The target was the UEV domain of human tumor susceptibility gene 101 protein.

Target sequence: AVSESQLKKMVSKYKYRDLTVRETVNVITLYKDLKPVLDSYVFNDGSSRELMNLTGTIPVPYRGNTYNIPICLWLLDTYPYNPPICFVKPTSSMTIKTGKHVDANGKIYLPYLHEWKHPQSDLLGLIQVMIVVFGDEPPVFSRP

Starting binder sequence: SINEEVEYYKRRLRAAKVVFKFMLRVFKRRLRESKDGRERRKLKKVIKQAKENIKEIKRLLKAPNDEKTLKEIFEFRERFKNVLSIQ

The two are predicted to dock like this:
């Protein structure tokens, strides 16, 4: 498992390092299939920053079954005062189902993200809302 | 101190209340659109539970910051954890 010391290194350039580490620990403790990864994020203007993301699957109950939905949550260096940038990351066996919550590129749109306000909004709350929303409107379906 | 400890957990309750409010938005919309009696019964149950959880959170947030309140918050957290696991 990724240690708290390793997390501190990953977010060493973040503005709110302790808050970011604390919330990340809370998430990976509860959602074992999400892993912290340090990687380069490319913004729309072509600039890039080295940011931590949480990537892996979350368990979503749908119609009596549980589906492991692949996601990636990018934490900006201003986290938690700004929401993460969230994506569905389909595997080769599934395709994105576009709708009001997921676009063709897999970017996730939720009122929870739009109405984000620290400290009432956090990563655990976000994942819980995602599970409910995706259990109603799945973001992917199996390729035939 | 007991006051600092209770205030920390009250912040966690405020965050949980936001989640329950978003859950209610989703479940109420699903109930309005649902034509399946089994689904409707399940939705009514989870809506009722979410409303009861919000009501309990509001009560706990108004309670004094003492050991009794802390114990009640811990007991509520166990119930909250179980409700989420049934999703």
């Amino acid at each position: 498992a990724v240690s708290e010391s390793q997390l501190k290194k990953m977010v060493s350039k973040y503005k709110y390092r302790d808050l970011t580490v604390r919330e990340t620990v809370n998430v990976i403790t509860l959602y074992k299939d999400l892993k912290p990864v340090l990687d380069s994020y490319v913004f729309n203007d072509g600039s890039s920053r080295e940011l931590m993301n949480l990537t892996g699957t979350i368990p979503v109950p749908y119609r009596g079954n549980t589906y492991n939905i692949p996601i990636c949550l990018w934490l900006l260096d201003t986290y938690p005062y700004n929401p993460p940038i969230c994506f569905v990351k389909p595997t080769s066996s599934m395709t994105i189902k576009t709708g009001k919550h997921v676009d063709a590129n897999g970017k996730i749109y939720l009122p929870y993200l739009h109405e984000w306000k620290h400290p009432q909004s956090d990563l655990l709350g976000l994942i819980q809302v995602m599970i409910v929303v995706f259990g109603d409107e799945p973001p992917v379906f199996s390729r035939p | 101190s007991i006051n600092e400890e209770v205030e920390y957990y009250k912040r966690r309750l405020r965050a949980a209340k936001v989640v329950f409010k978003f859950m209610l938005r989703v479940f109420k919309r699903r109930l309005r659109e649902s034509k399946d009696g089994r689904e409707r019964r399940k939705l009514k149950k989870v809506i009722k539970q979410a409303k009861e959880n919000i009501k309990e959170i509001k009560r706990l947030l108004k309670a004094p910051n003492d050991e009794k309140t802390l114990k009640e918050i811990f007991e509520f957290r166990e119930r909250f954890k179980n409700v989420l696991s049934i999703q």

All structures, and the effects of all mutations, came from computational prediction rather than measurement.

## Design 1: R12W/R29M

In the binder's first helix, R12 had no stable partner, while R29 formed salt bridges with target D136 and E137, near the like-charged K100. R12W/R29M ranked far below the starting sequence. The binder could no longer be placed reliably on the target. Losing the salt bridges may have mattered, but the two mutations were not separated.

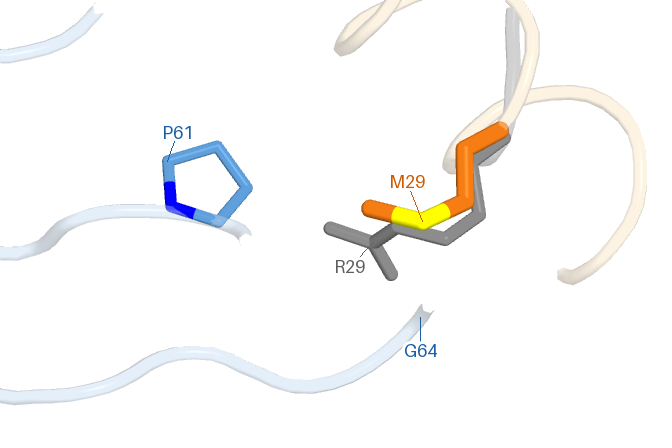
R29M with target P61 and G64, the old binder laid onto the new pose (old side chain gray, new orange, target residues blue). Dashes in these pictures mark polar contacts in a single prediction; the text follows the consensus of the predictions, so the two can differ.

## Design 2: R14K/L84G/Q87L

Binder R14 made no lasting contact, L84 in the third helix grazed target Q128, and the terminal Q87 grazed target P61. The combination was predicted to bind much worse than the start. L87 packed against target P61, while G84 only brushed P61 and I131. The binder shifted, and its V18 and F22 lost packing, possibly because glycine weakened the third helix.

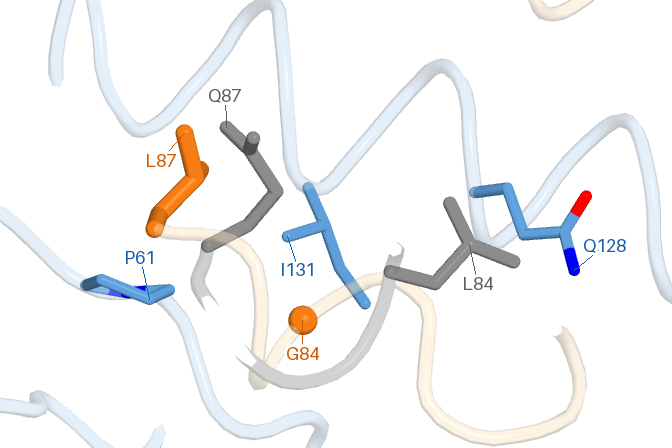
Q87L and L84G with target P61, Q128 and I131.

## Design 3: R11E/R14K/Q87L

Here R14K and Q87L were joined by a mutation at R11, another first-helix residue without a stable partner. This design scored far above the start and became the parent sequence, the basis for further mutations. L87 again packed on target P61, and E11 lightly touched target P119. In a shifted pose, binder E5 and Y8 engaged target R22, and Y8 hydrogen-bonded to target N26. The contrast with design 2 suggested that adding E11, keeping L84, or both made the difference.

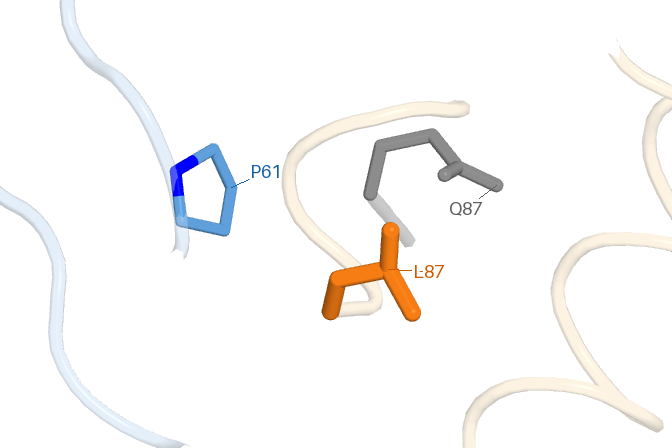
Q87L beside target P61.

## Design 4: R29L

In the new parent sequence, R29 formed a salt bridge with target D136. R29L alone was predicted to be very harmful. Leucine found no steady partner, and the binder moved, separating its V19 from target V129. An uncharged side chain cannot replace an ion pair, and this one probably helped anchor the first helix.

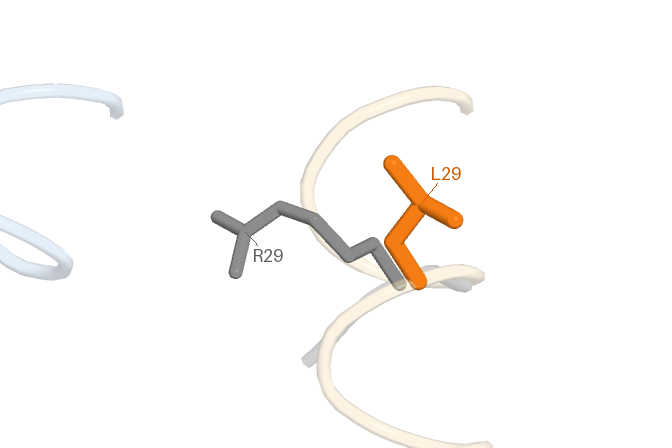
R29L, with the old binder laid onto the new pose and no target residue near enough to draw.

## Design 5: R12Y/F80S/K81V

Binder R12 paired with target D122 and hydrogen-bonded to the P119 backbone. Binder F80 contacted target L124 and Q128, and K81 contacted target L30 and Y31. Replacing all three gave a design expected to be a much weaker binder than the parent sequence. The pose changed, leaving Y12 and S80 with only glancing contacts, although V81 took over target L124 and Q128. The lost salt bridge and aromatic packing were both plausible causes.

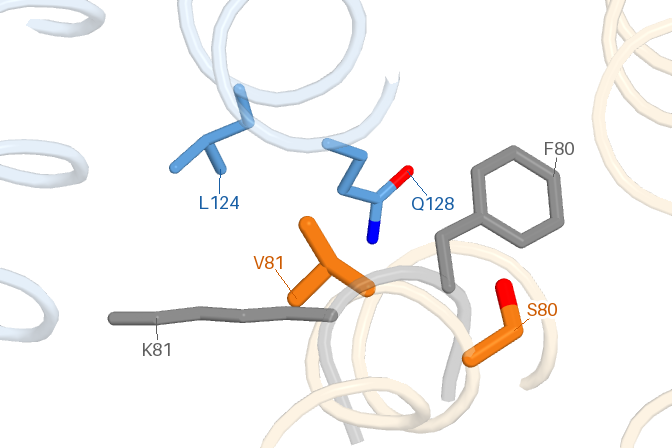
K81V and F80S with target L124 and Q128, the old binder laid onto the new pose.

## Design 6: V19S/F22M/R77N

Binder V19 and F22 covered a nonpolar patch formed by target G125, V129, V132 and V133, while R77 hydrogen-bonded to target N26. The triple mutant ranked far lower than the parent sequence. No dependable binding arrangement emerged. A polar serine and a flexible methionine may have covered the patch poorly, though R77N could also have contributed.

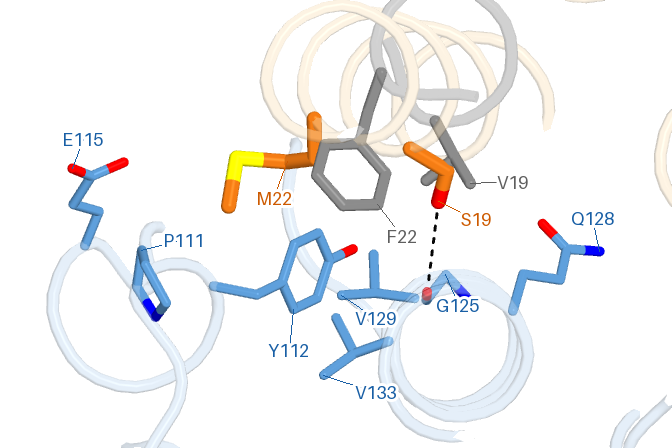
F22M and V19S with target residues including Y112, G125, V129 and V133.

## Design 7: A15G

The methyl group of A15, in the first helix, rested against target Q120. Removing it was predicted to be harmless, and the parent sequence was kept. G15 scarcely reached Q120, while binder Y8 traded target R22 and N26 for H118 and P119. These gains and losses may have cancelled.

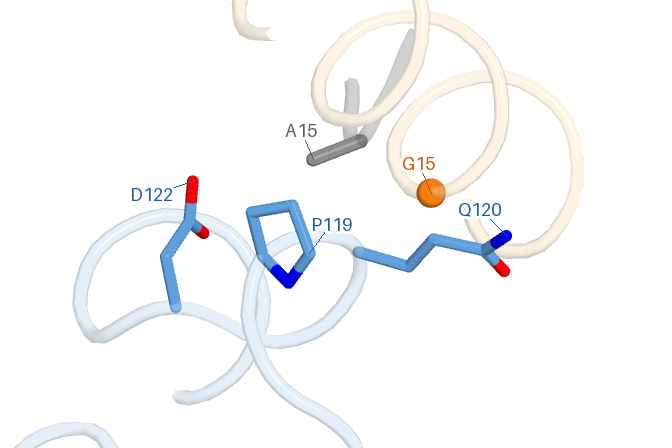
A15G with target P119, Q120 and D122.

## Design 8: Y9E

Binder Y9, early in the first helix, only skimmed target R22 and N26. Y9E scored about level with the parent sequence and was not adopted. Despite its complementary charge, glutamate made only faint contact with target R22, so one marginal contact apparently replaced another.

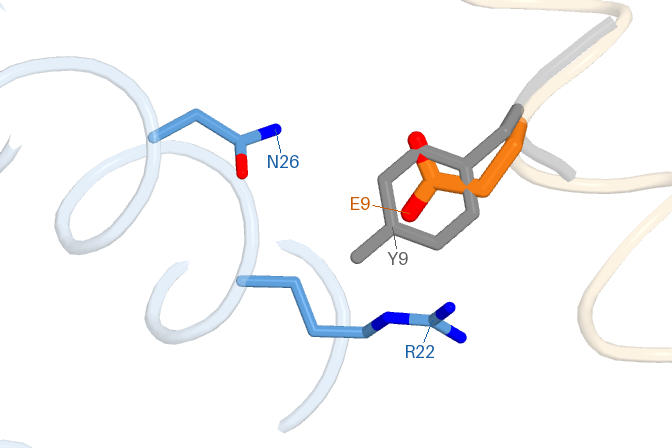
Y9E near target R22 and N26.

## Design 9: K81Y/V83Y/L84Y

In the third helix, K81 touched target L30 and Y31, V83 had no regular partner, and L84 lay against target Q128, I131 and V132. Three tyrosines left predicted binding essentially unchanged, and the parent sequence stayed. Y81 packed against target L30, L124 and Q128, and Y83 remained unengaged. Y84 kept target Q128 and I131, adding a hydrogen bond to Q128. This face seemed to accommodate large aromatic side chains without a net benefit.

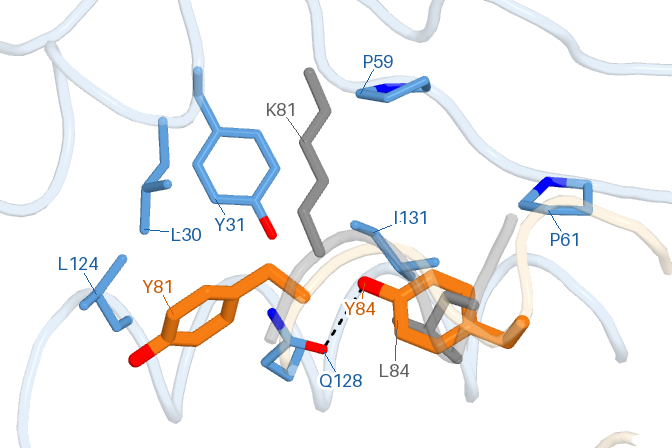
L84Y and K81Y with target residues including L30, L124, Q128 and I131.

## Design 10: R12Y/V19L/L84D

Binder R12 held target P119 and D122, V19 sat on target G125 and V129, and L84 covered target Q128, I131 and V132. Together the mutations were predicted to make binding far worse. The pose was too uncertain to assign contacts. Placing aspartate against nonpolar residues is generally costly, but the lost salt bridge or the extra bulk at position 19 could also have been responsible.

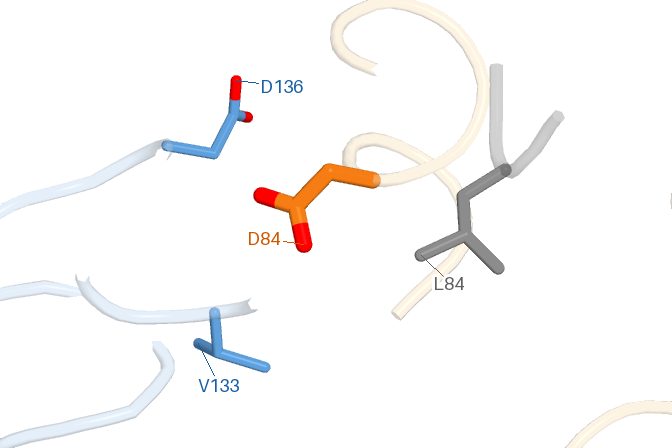
L84D with target V133 and D136, the old binder laid onto the new pose.

## Design 11: Y8E/K81F

Binder Y8 leaned on target R22 and hydrogen-bonded to N26, while K81 bonded to the backbone of target L30 and packed against Y31. The pair scored below the parent sequence. E8 formed a salt bridge with target R22 as binder E5 lost its own, and F81 packed on target L30 and L124. The design may simply have exchanged one salt bridge for another while giving up hydrogen bonds.

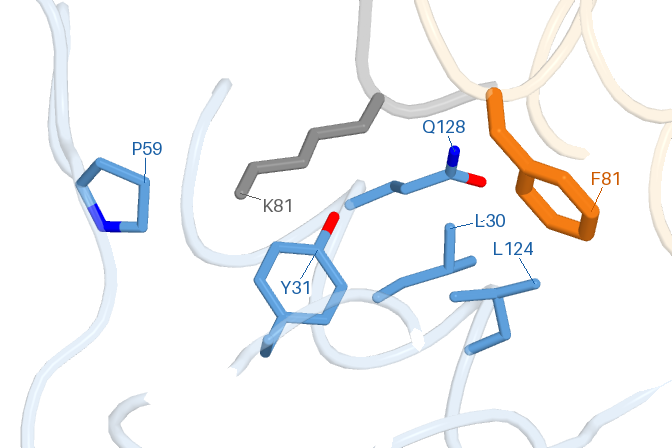
K81F with target residues including L30, Y31 and L124.

## Design 12: L84H

Binder L84, which packed against target Q128, I131 and V132, was next mutated alone. L84H was expected to be a weaker binder than the parent sequence. Histidine still reached target I131 and V132, added P61 and hydrogen-bonded to Q128, so lost contacts did not explain the result. Partly burying a polar ring may have cost more than the hydrogen bond returned.

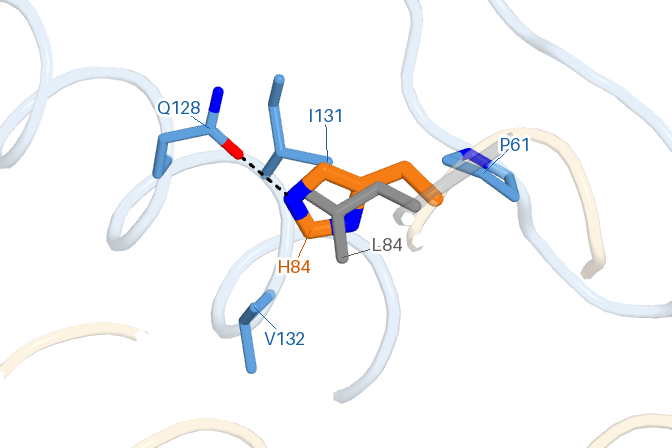
L84H with target P61, Q128, I131 and V132.

## Design 13: F80N

Binder F80 packed against target L124 and made a backbone hydrogen bond with Q128. With asparagine there, the design ranked far below the parent sequence. N80 held no stable contact, and the pose shifted, pulling binder V19 off target V129. The large hydrophobic ring probably helped seat the third helix, a reading also consistent with design 5.

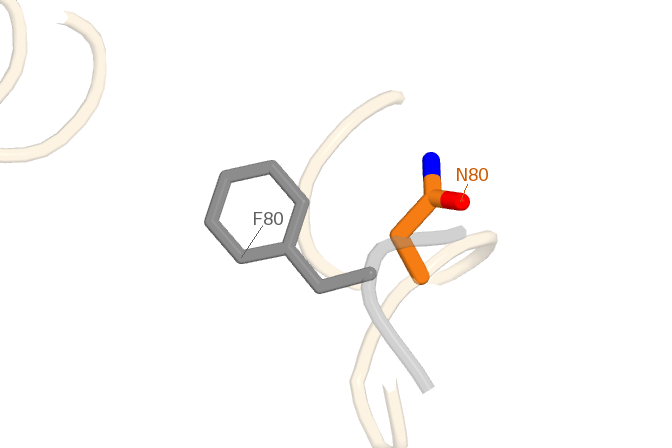
F80N, with the old binder laid onto the new pose and no target residue close enough to show.

## Design 14: Y8E/D66S

Binder Y8 contacted target R22 and N26, whereas D66 lay in a loop with no steady target partner. This combination was predicted to be strongly harmful. Neither new residue engaged the target, and as the binder moved, its R12 lost target P119 and D122. Both designs containing Y8E had ranked lower, hinting that the tyrosine mattered, but neither tested it alone.

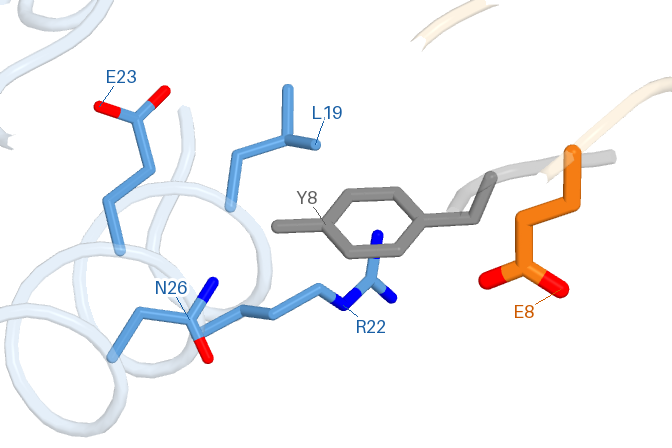
Y8E with target L19, R22, E23 and N26.

## Design 15: R29Y

This mutation put an aromatic ring in place of the binder arginine that paired with target D136. R29Y was predicted to bind worse than the parent sequence, though the drop was smaller than for R29L. Tyrosine likewise made no lasting contact. Both single mutations pointed to a need for positive charge opposite target D136.

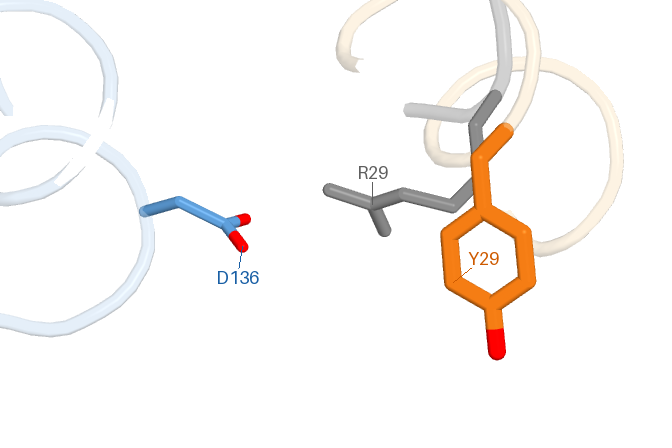
R29Y near target D136.

## Design 16: A15G/V83I

Binder A15 rested on target Q120, and V83 had no consistent target contact. A15G/V83I ranked higher and became the new parent sequence. G15 and I83 only brushed target Q120 and Q128, respectively. Binder Y8 moved to target H118 and P119, as in design 7, and Y9 gained a hydrogen bond to target R22. Since A15G alone had been neutral, the larger residue at 83 probably contributed, by itself or with the glycine, although its light contact offered little explanation.

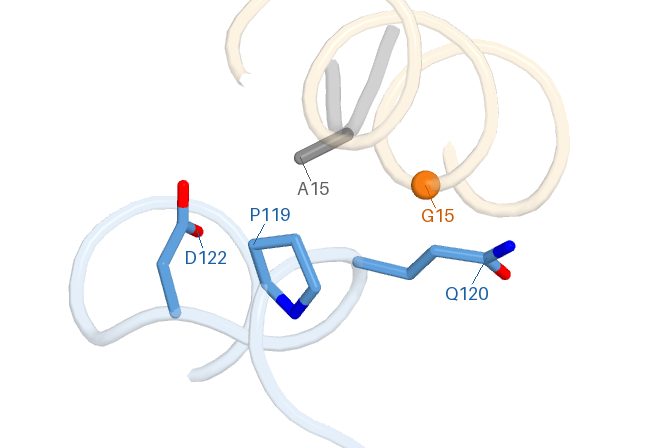
A15G beside target P119, Q120 and D122.

## Design 17: V18K

In this parent sequence, V18 in the first helix had no persistent target contact. V18K was predicted to be neither helpful nor harmful and was not carried forward. Lysine hydrogen-bonded to target Q120, but binder Y9 lost its bond to target R22, perhaps offsetting any gain.

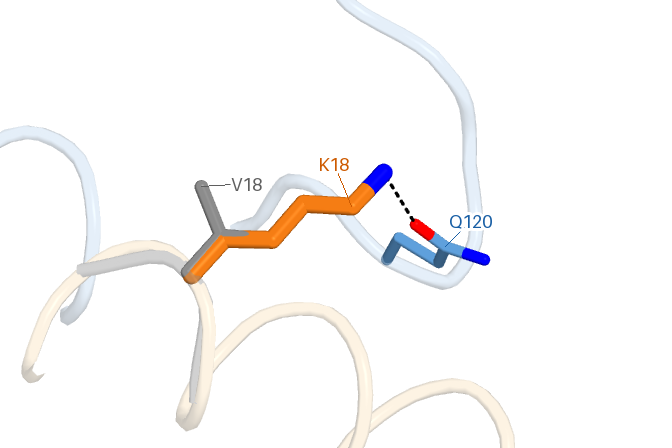
V18K beside target Q120.

## Design 18: M23N

Binder M23, further along the first helix, lay against target Q128. M23N ranked alongside the parent sequence, which was retained. N23 packed on target V132, which binder F22 no longer did, while binder V19 gained target Y112, G125 and Q128. Local repacking seemed to absorb the shorter, more polar side chain.

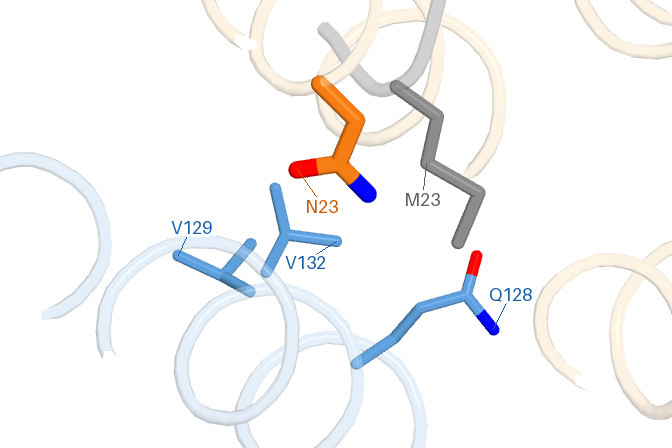
M23N with target Q128, V129 and V132.

## Design 19: Y9E

Y9E was tried again, now in a parent sequence whose Y9 hydrogen-bonded to target R22. It was predicted to be slightly helpful and was kept. This time E9 formed a salt bridge with target R22. Binder R77 also paired with target D122, although binder R12 came near the like-charged R22. The contrast with design 8 suggested that A15G/V83I had brought position 9 into a better place for an ion pair.

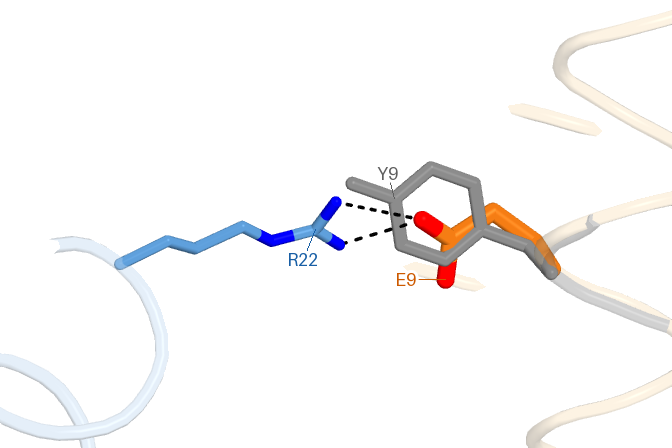
Y9E beside target R22.

## What the predictions favored

Design 19 was the best overall. It carried Y9E/R11E/R14K/A15G/V83I/Q87L, had a confidently modelled interface and was predicted to bind far better than the start.

Final binder sequence: SINEEVEYEKERLKGAKVVFKFMLRVFKRRLRESKDGRERRKLKKVIKQAKENIKEIKRLLKAPNDEKTLKEIFEFRERFKNILSIL

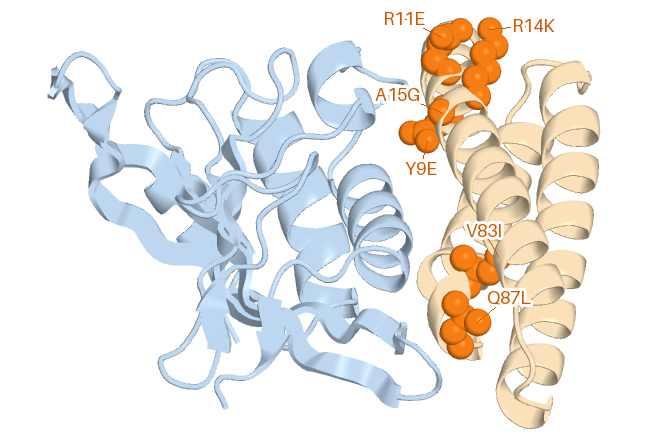
The final complex, with the target pale blue, the binder pale orange and side chains that differ from the start as orange spheres.

The predictions favored a hydrophobic center, with binder V19, F22, V26, F27 and L84 covering target V129, I131, V132 and V133, and L87 reaching target P61. Phenylalanine was strongly preferred to asparagine at binder position 80, although it was not among the final contacts. Position 84 suited leucine and accepted tyrosine in one combination.

Around that center, they favored complementary charges: binder R29 and R30 opposite target D136, R12 and R77 opposite target D122, and, more weakly, E9 opposite target R22. Binder Y8, E11 and K14 lined the target loop from H118 to Q120, while binder positions 15, 18 and 23 tolerated the single mutations tried.

The predictions argued most clearly against removing the charge at binder position 29, or introducing asparagine at 80 or histidine at 84. Replacing binder Y8, R12, V19 or F22, or putting glycine or aspartate at 84, also looked unfavorable, but that evidence came only from combined mutations.